Designing a minibinder against a nucleoredoxin-like protein

The surface this binder covers is a largely nonpolar stretch of helix, edged with charged side chains and flanked by loops, one bearing a tryptophan. It belongs to nucleoredoxin-like protein 2 isoform X2 from Dinothrombium tinctorium, and the binder is a helical protein of 89 residues. All structures here are computed models, and every binding effect is a prediction drawn from them.

Target sequence: MDLIENIQLVRKDGTQVSSSEVFSKQLIGFYFGAGWCAPCRIFTTLLADAYNQIKRDGHEFEIIYVSSDQNVQKFQSYFSELHGDWLAIPFRHEAIKALRQRFRIKGVPVLVIIRTDGTVITDEGRADIQAKGVHAFEHWISQAK

Starting binder: MSERELLRRFAIAFYSLEKEAEEKGLSKSEFKDRFEEYFSKFSNELLDRLIEVFKEFKELSKENEEDREYVEIFEMFQEYLRELKEKRQ

Here is the predicted structure of the unmutated complex.
């Protein structure tokens, strides 16, 4: 979690949220994606649906979008139009590269599920959402140590 | 219906189909037949909208070498959706 320490995360309406507010969650999802990635545009809608249901069920879950968009306008357009009401790393922030290196991200979309202490639950979160929808969260919690 | 909701409905149907295809080892011909069943609930208006969305997605994928393989996938989606429309007329 130190990779996002002291970052002001952004909501899709542009308001800022201190990364410290994320540390109280049970699980965090780092969503690596981009608007130029057509599979991401499809997956993002499914993820938003699952996220909304997970949050409605009262679970402490947060998603942080880690963008590979080409410019800030494409980042903002994609984030505002298709994403759920989660958070994002600011466009082109140094943490983006650090997160990609830490989780060995080679392509998009990828969803990595971690505990707030930094323990990786799975790097196959995309597949879990596709197969289980809202029930992916219960699956991840059962795997948390 | 928004584009986001349209894509969400597509994703649910398609990923359910993919799961079946993997579990049963469907041939290409069998996959196409199952595709038509999974998308049978979509109106012709929604199929037309999806065909246009996938036209845009093909152009996006051509701009990025990492996504070149998806051009053929989106062409396949368009073909199957058009054929489904034709069969229902």
């Amino acid at each position: 979690m130190d990779l996002i320490e002291n970052i002001q995360l952004v909501r899709k309406d542009g308001t800022q949220v201190s990364s410290s507010e994320v540390f109280s969650k049970q699980l965090i999802g780092f969503y690596f994606g981009a608007g130029w990635c057509a599979p991401c545009r499809i997956f993002t809608t499914l993820l938003a649906d699952a996220y909304n249901q997970i949050k409605r069920d009262g679970h402490e879950f947060e998603i942080i979008y880690v963008s590979s968009d080409q410019n800030v306008q494409k980042f903002q357009s994609y984030f505002s139009e298709l994403h759920g009401d989660w958070l994002a790393i600011p466009f082109r922030h140094e943490a983006i590269k650090a997160l990609r290196q830490r989780f060995r991200i080679k392509g998009v979309p990828v969803l990595v599920i971690i505990r707030t202490d930094g323990t990786v639950i799975t790097d196959e979160g995309r597949a879990d959402i596709q197969a289980k929808g809202v029930h992916a969260f219960e699956h991840w919690i059962s795997q948390a140590k | 219906m928004s584009e986001r909701e349209l894509l969400r409905r597509f994703a649910i149907a398609f990923y359910s189909l993919e799961k079946e295809a993997e579990e049963k080892g469907l041939s290409k011909s069998e996959f196409k037949d199952r595709f038509e069943e999974y998308f049978s609930k979509f109106s012709n208006e929604l199929l037309d909208r999806l065909i246009e969305v996938f036209k845009e997605f093909k152009e996006l994928s051509k701009e990025n070498e990492e996504d070149r393989e998806y051009v053929e996938i989106f062409e396949m989606f368009q073909e199957y959706l058009r054929e489904l429309k034709e069969k229902r007329q």

Each candidate is made from, and compared with, the reference, meaning the best design so far. Mutations are always in the binder.

What does Leu60Met do in the binder's third helix? Prediction: the candidate binds more tightly. Leucine only grazes the target's Gly35, Trp36 and Arg41, whereas methionine settles against Trp36 and Ala38. Its longer, flexible chain probably reaches nonpolar surface that branched leucine cannot. This candidate becomes the reference.

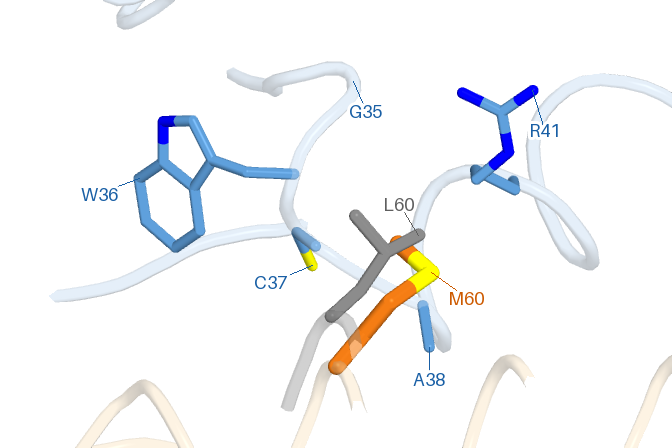
Leu60Met near target Gly35, Trp36, Cys37, Ala38 and Arg41, with the old side chain gray, the new one orange and target residues blue. The close-ups each come from a single predicted structure, whose polar contacts are dashed; the description keeps to bonds found in a majority of the models.

How does Asp67Tyr fare in the loop after that helix? Prediction: affinity rises sharply. Aspartate skims the target's Trp36, Cys37 and Pro39. Tyrosine lies against all three plus Val108, and hydrogen bonds to the Val108 backbone. An aromatic ring with a polar tip seems to suit this nonpolar patch much better than a small charged group. Tyr67 joins Met60 in the reference.

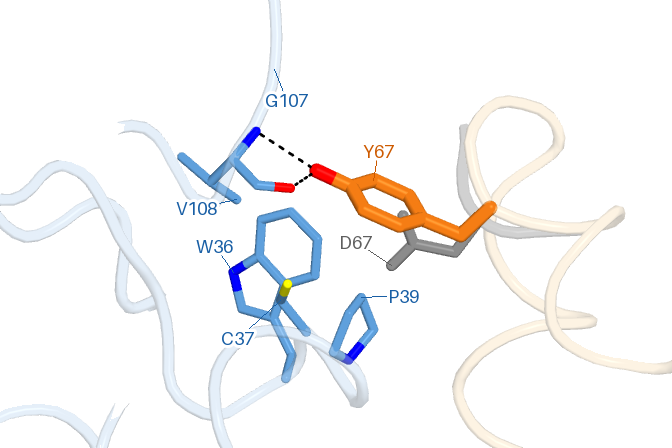
Asp67Tyr with target Trp36, Cys37, Pro39, Gly107 and Val108.

What about Tyr70Phe, in the fourth helix? Prediction: the mutation is tolerated, with no real change. Either ring rests on the target's Pro39, so the hydroxyl appears to add little. The reference keeps tyrosine.

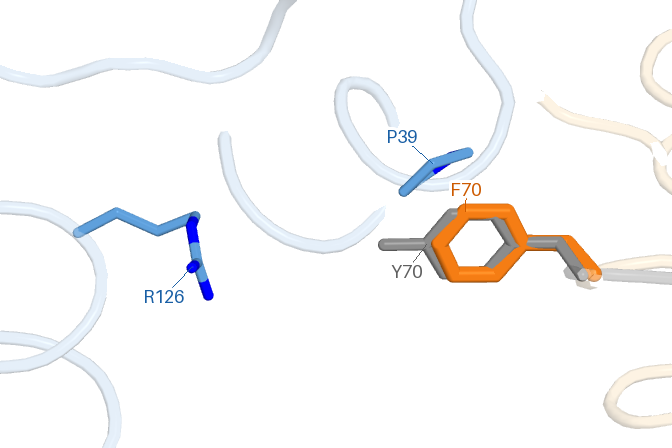
Tyr70Phe beside target Pro39 and Arg126.

What happens with Arg8Leu + Phe74Glu, in the first and fourth helices? Prediction: the pair is damaging. Leu8 lies against the target's Thr45, Leu46 and Asp49, but cannot form arginine's salt bridge to Asp49. Glu74 hardly reaches the target's Ala38, where phenylalanine covered both Ala38 and Ile42. The binder's Tyr15 also loses a hydrogen bond to target Gln130. Either the broken salt bridge or the charge near nonpolar surface could be responsible, and neither mutation is kept.

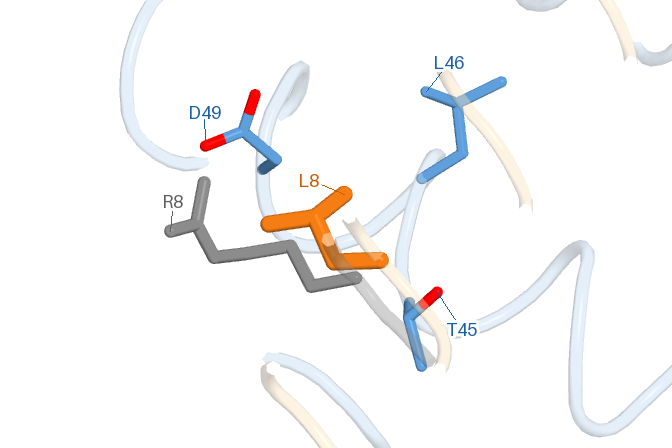
Arg8Leu with target Thr45, Leu46 and Asp49.

Does Phe54Ile, in the third helix, make a difference? Prediction: the candidate binds far more weakly. Phenylalanine only brushes the target's Ile42, and isoleucine makes no consistent contact. So small a change at the interface does not explain the result, though the ring may support the binder's own core. Phe54 stays.

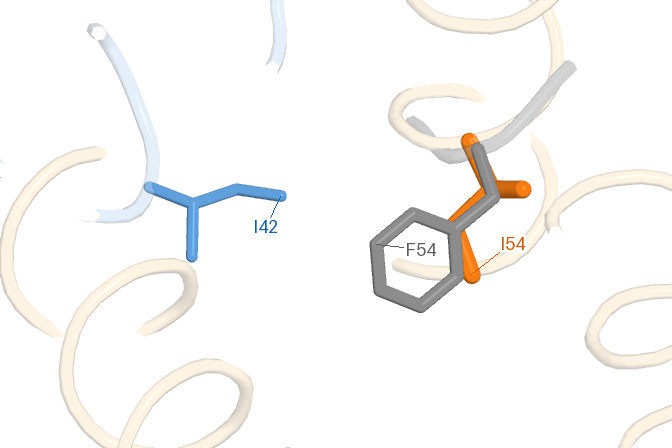
Phe54Ile near target Ile42.

What comes of Phe74Tyr? Prediction: a large loss of affinity. Tyrosine still meets the target's Ala38 but gives up Ile42, and the binder's Ala11 loses contact with target Leu46. The added hydroxyl may be hard to accommodate in this nonpolar spot, so the reference retains phenylalanine.

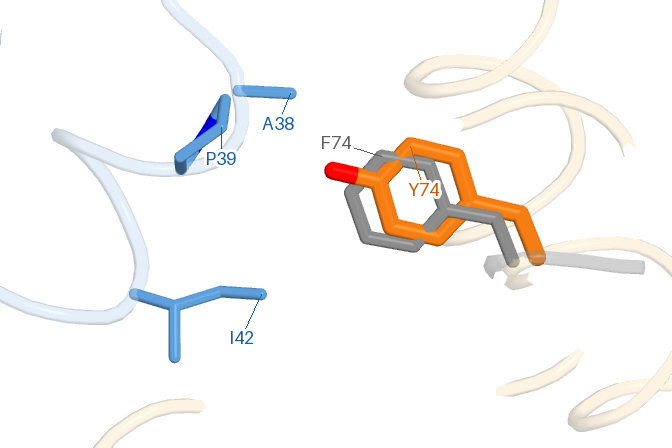
Phe74Tyr among target Ala38, Pro39 and Ile42.

How does Phe54Ile + Tyr67Asn compare? Prediction: it binds worse. Ile54 again has no lasting contact, while Asn67 only skirts target residues Trp36 through Pro39 and loses the hydrogen bond to Val108. The predicted loss is milder than for Phe54Ile alone, which the contacts do not account for. Both mutations are dropped.

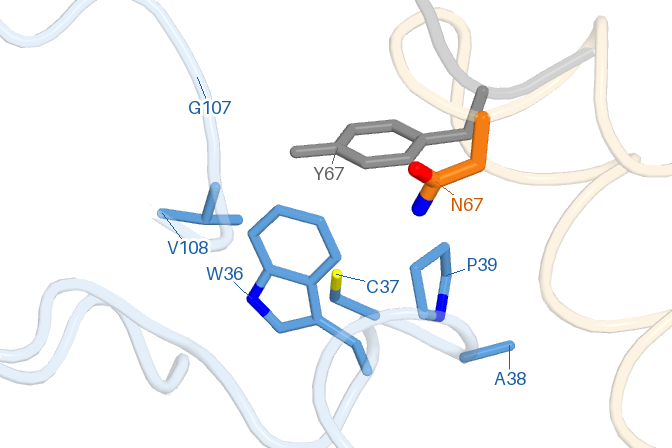
Tyr67Asn with target Trp36, Cys37, Ala38, Pro39, Gly107 and Val108.

What is the effect of Glu66Ala, next door in the loop? Prediction: affinity is essentially unchanged. Glutamate has only a glancing contact with the target's Lys106, and alanine has no persistent one. Opposite charges this loosely associated probably contribute little. The reference stands.

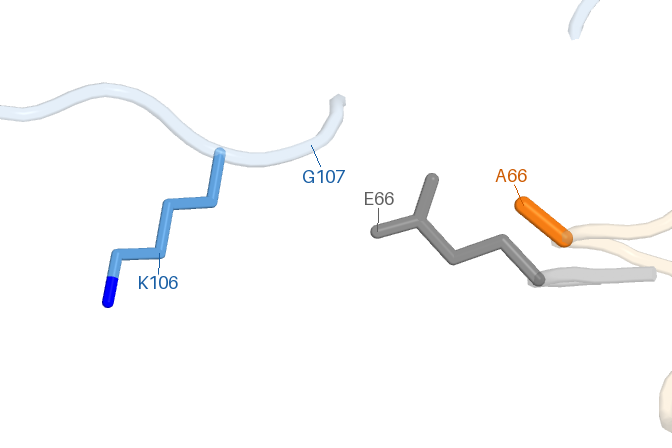
Glu66Ala near target Lys106 and Gly107.

And Arg4Asn, near the start of the first helix? Prediction: binding is weaker. Arginine lies along the target's Leu82, close to the like charge of Lys12. Asparagine removes that pairing, keeps Leu82 and hydrogen bonds to the backbone of target Glu81. The contacts alone therefore do not explain the predicted loss, although a long, positive side chain may suit this position. Asparagine is not adopted.

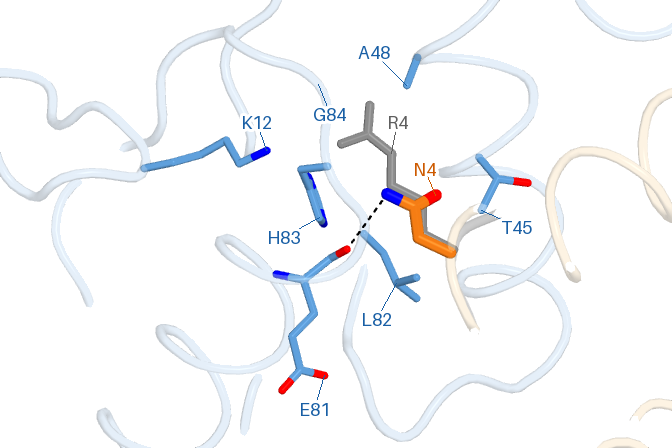
Arg4Asn amid target Lys12, Thr45, Ala48, Glu81, Leu82, His83 and Gly84.

What does Arg4Lys + Tyr15Phe bring to the first helix? Prediction: the combination is advantageous. Lysine remains near the target's Lys12 and against Leu82, and adds a hydrogen bond to the His83 backbone. Phe15 keeps tyrosine's contacts with target Leu46 and Gln130, without the hydrogen bond to Gln130. The new bond or the less polar ring could be helping, and their contributions cannot be separated. Both enter the reference.

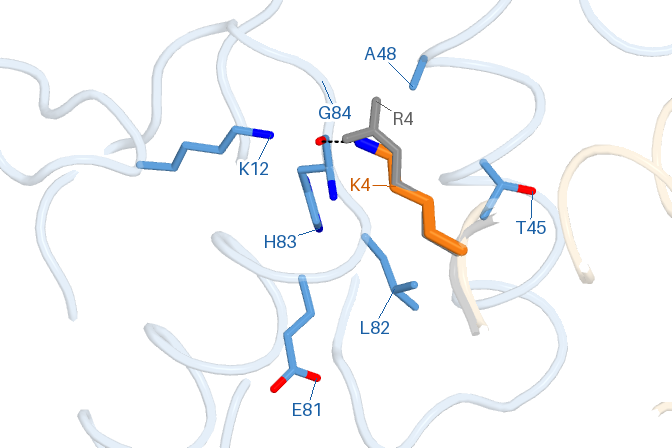
Arg4Lys amid target Lys12, Thr45, Ala48, Glu81, Leu82, His83 and Gly84.

How does Phe57Tyr behave in the third helix? Prediction: it binds about as well as the reference. Both rings cover the target's Ala38, Arg41 and Ile42, and tyrosine adds a hydrogen bond to Arg41. That bond may merely replace one with water. Phenylalanine remains.

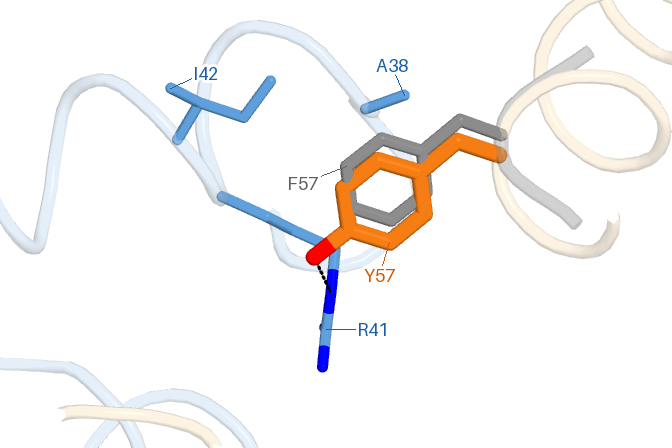
Phe57Tyr against target Ala38, Arg41 and Ile42.

What follows from Lys19Met, farther along the first helix? Prediction: neither gain nor loss. Lysine's hydrogen bond to the backbone of target Ala131 gives way to a nonpolar contact with the same residue. The trade looks even, and Lys19 stays.

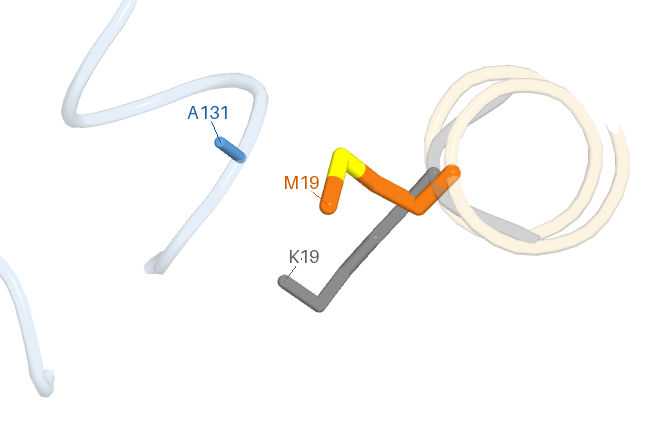
Lys19Met beside target Ala131.

Where does Asn64Tyr, in the loop, leave the binder? Prediction: affinity holds level. Asparagine makes slight contact with the target's Trp36, while tyrosine leans on it and hydrogen bonds to target Gln70. Why these additions bring no predicted gain is unclear from the contacts. The mutation is not carried forward.

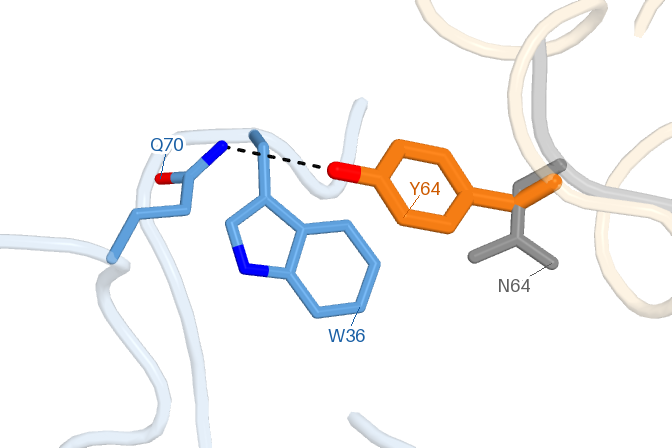
Asn64Tyr with target Trp36 and Gln70.

What about Leu7Asn + Phe14Tyr, both in the first helix? Prediction: affinity falls steeply. Leucine sits against the target's Thr45, which asparagine scarcely reaches. Tyr14 meets target Ile42, where phenylalanine had no regular contact. The binder also moves on the surface, and its Lys4 loses target Leu82 and His83. This candidate alone cannot show which mutation drives the movement, and both are set aside.

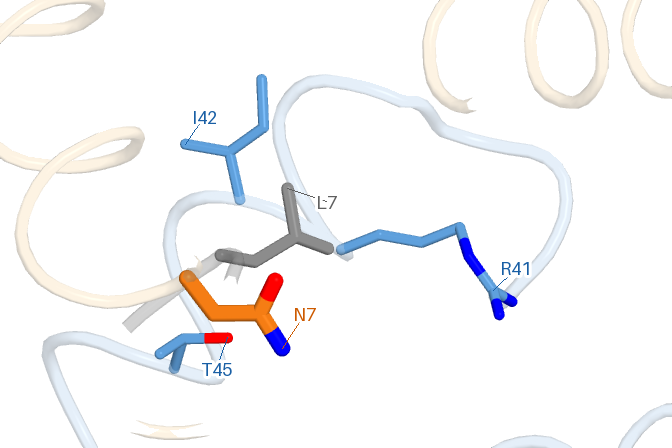
Leu7Asn near target Arg41, Ile42 and Thr45.

How does Tyr70Phe do now that the reference carries Lys4 and Phe15? Prediction: it is again tolerated, with little effect. The contact with target Pro39 persists, supporting the idea that the ring matters more than its hydroxyl. The reference is unchanged.

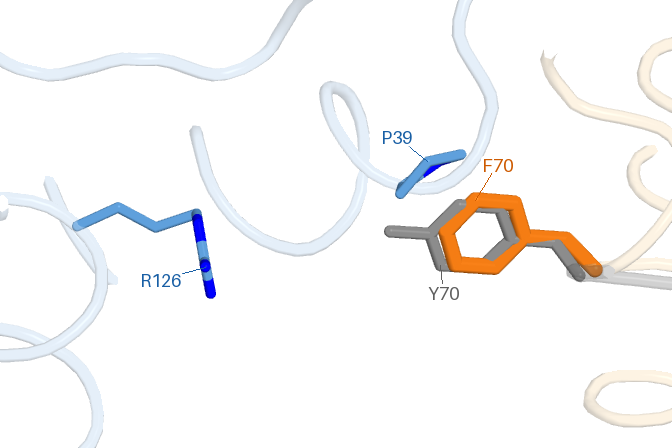
Tyr70Phe with target Pro39 and Arg126.

What results from Ala11Gly + Phe57Tyr? Prediction: the candidate binds worse. Tyr57 makes the same contacts as in its earlier test, when predicted affinity was unaffected, so suspicion falls on Gly11. Alanine's methyl group fits against the target's Leu46, while glycine only grazes Leu46 and Ile42 and also tends to loosen a helix. Neither mutation is retained.

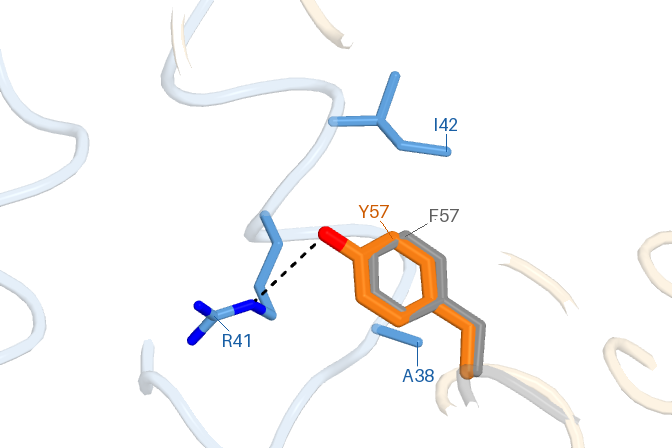
Phe57Tyr beside target Ala38, Arg41 and Ile42.

What does Leu7Asn do by itself? Prediction: it is severely damaging. Asparagine touches the target's Ile42 and Thr45, but the binder again changes position. Its Lys4 loses the hydrogen bond to target His83, and its Arg8 loses a backbone hydrogen bond to Thr45 and close contact with Asp49. Leucine's nonpolar bulk probably seats the first helix, and this mutation is enough to account for the predicted loss seen with Phe14Tyr alongside. Leu7 stays.

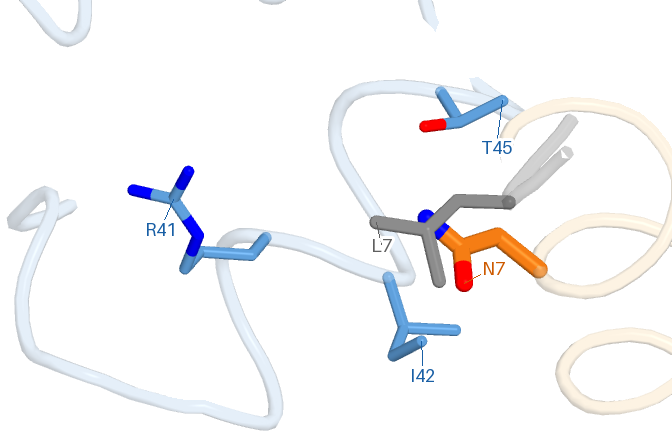
Leu7Asn with target Arg41, Ile42 and Thr45.

How does Glu3Gln + Phe15Trp turn out? Prediction: a loss of affinity. Neutral glutamine gives up glutamate's salt bridge to the target's Arg41. Tryptophan meets target Leu46 and Gln130 as phenylalanine does, adding bulk without new partners. The missing salt bridge is a plausible cause, but the larger ring may share the blame. Neither is adopted.

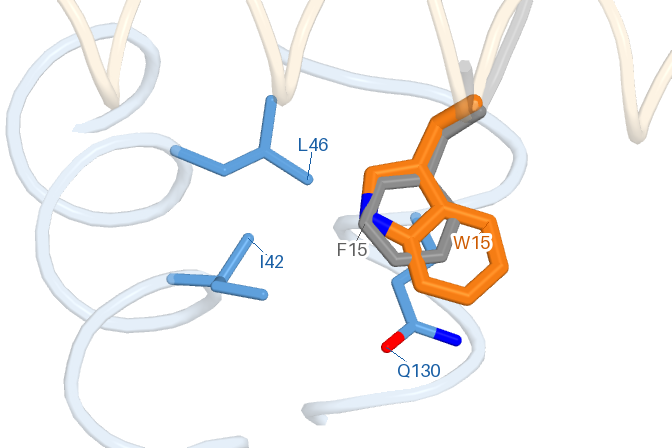
Phe15Trp near target Ile42, Leu46 and Gln130.

What do Lys19Met + Asn64Tyr do together? Prediction: binding stays about the same. Met19 surrenders lysine's backbone hydrogen bond and only brushes target Ala131, while Tyr64 again contacts target Trp36 and Gln70. Both positions appear permissive, and the reference holds.

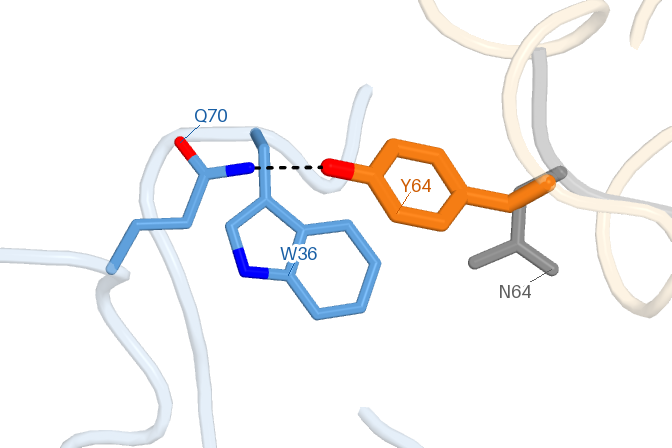
Asn64Tyr beside target Trp36 and Gln70.

The best design overall carries Arg4Lys + Tyr15Phe + Leu60Met + Asp67Tyr. It is predicted to bind far better than the starting binder, and its interface is modeled with confidence.

Final binder: MSEKELLRRFAIAFFSLEKEAEEKGLSKSEFKDRFEEYFSKFSNELLDRLIEVFKEFKEMSKENEEYREYVEIFEMFQEYLRELKEKRQ

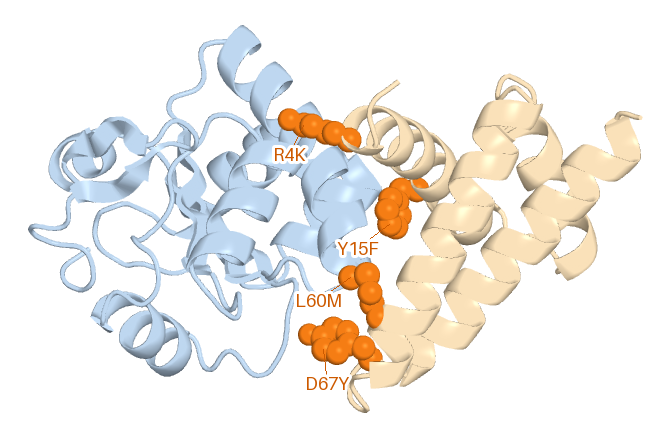
The final complex, with the target pale blue, the binder pale orange and side chains that differ from the start as orange spheres.

For this target, the predictions favor nonpolar coverage from Trp36 to Leu46. The largest predicted gain comes from tyrosine at binder position 67, spanning the target's Trp36, Cys37 and Pro39 and bonding to the Val108 backbone. Methionine is favored at binder position 60 and phenylalanine at 54 and 74, while either phenylalanine or tyrosine serves at 57 and 70.

On the binder's first helix, the models favor Leu7 against target Thr45, Ala11 against target Leu46, and the combination of Lys4 and Phe15. The salt bridges from binder Glu3 to target Arg41 and binder Arg8 to target Asp49 look worth keeping, though neither is tested alone. Binder positions 19, 64 and 66 show room for variation. The predictions argue against asparagine at 4 or 7, glycine at 11, isoleucine at 54, a small polar residue at 67, and a hydroxyl or, less certainly, a charge at 74.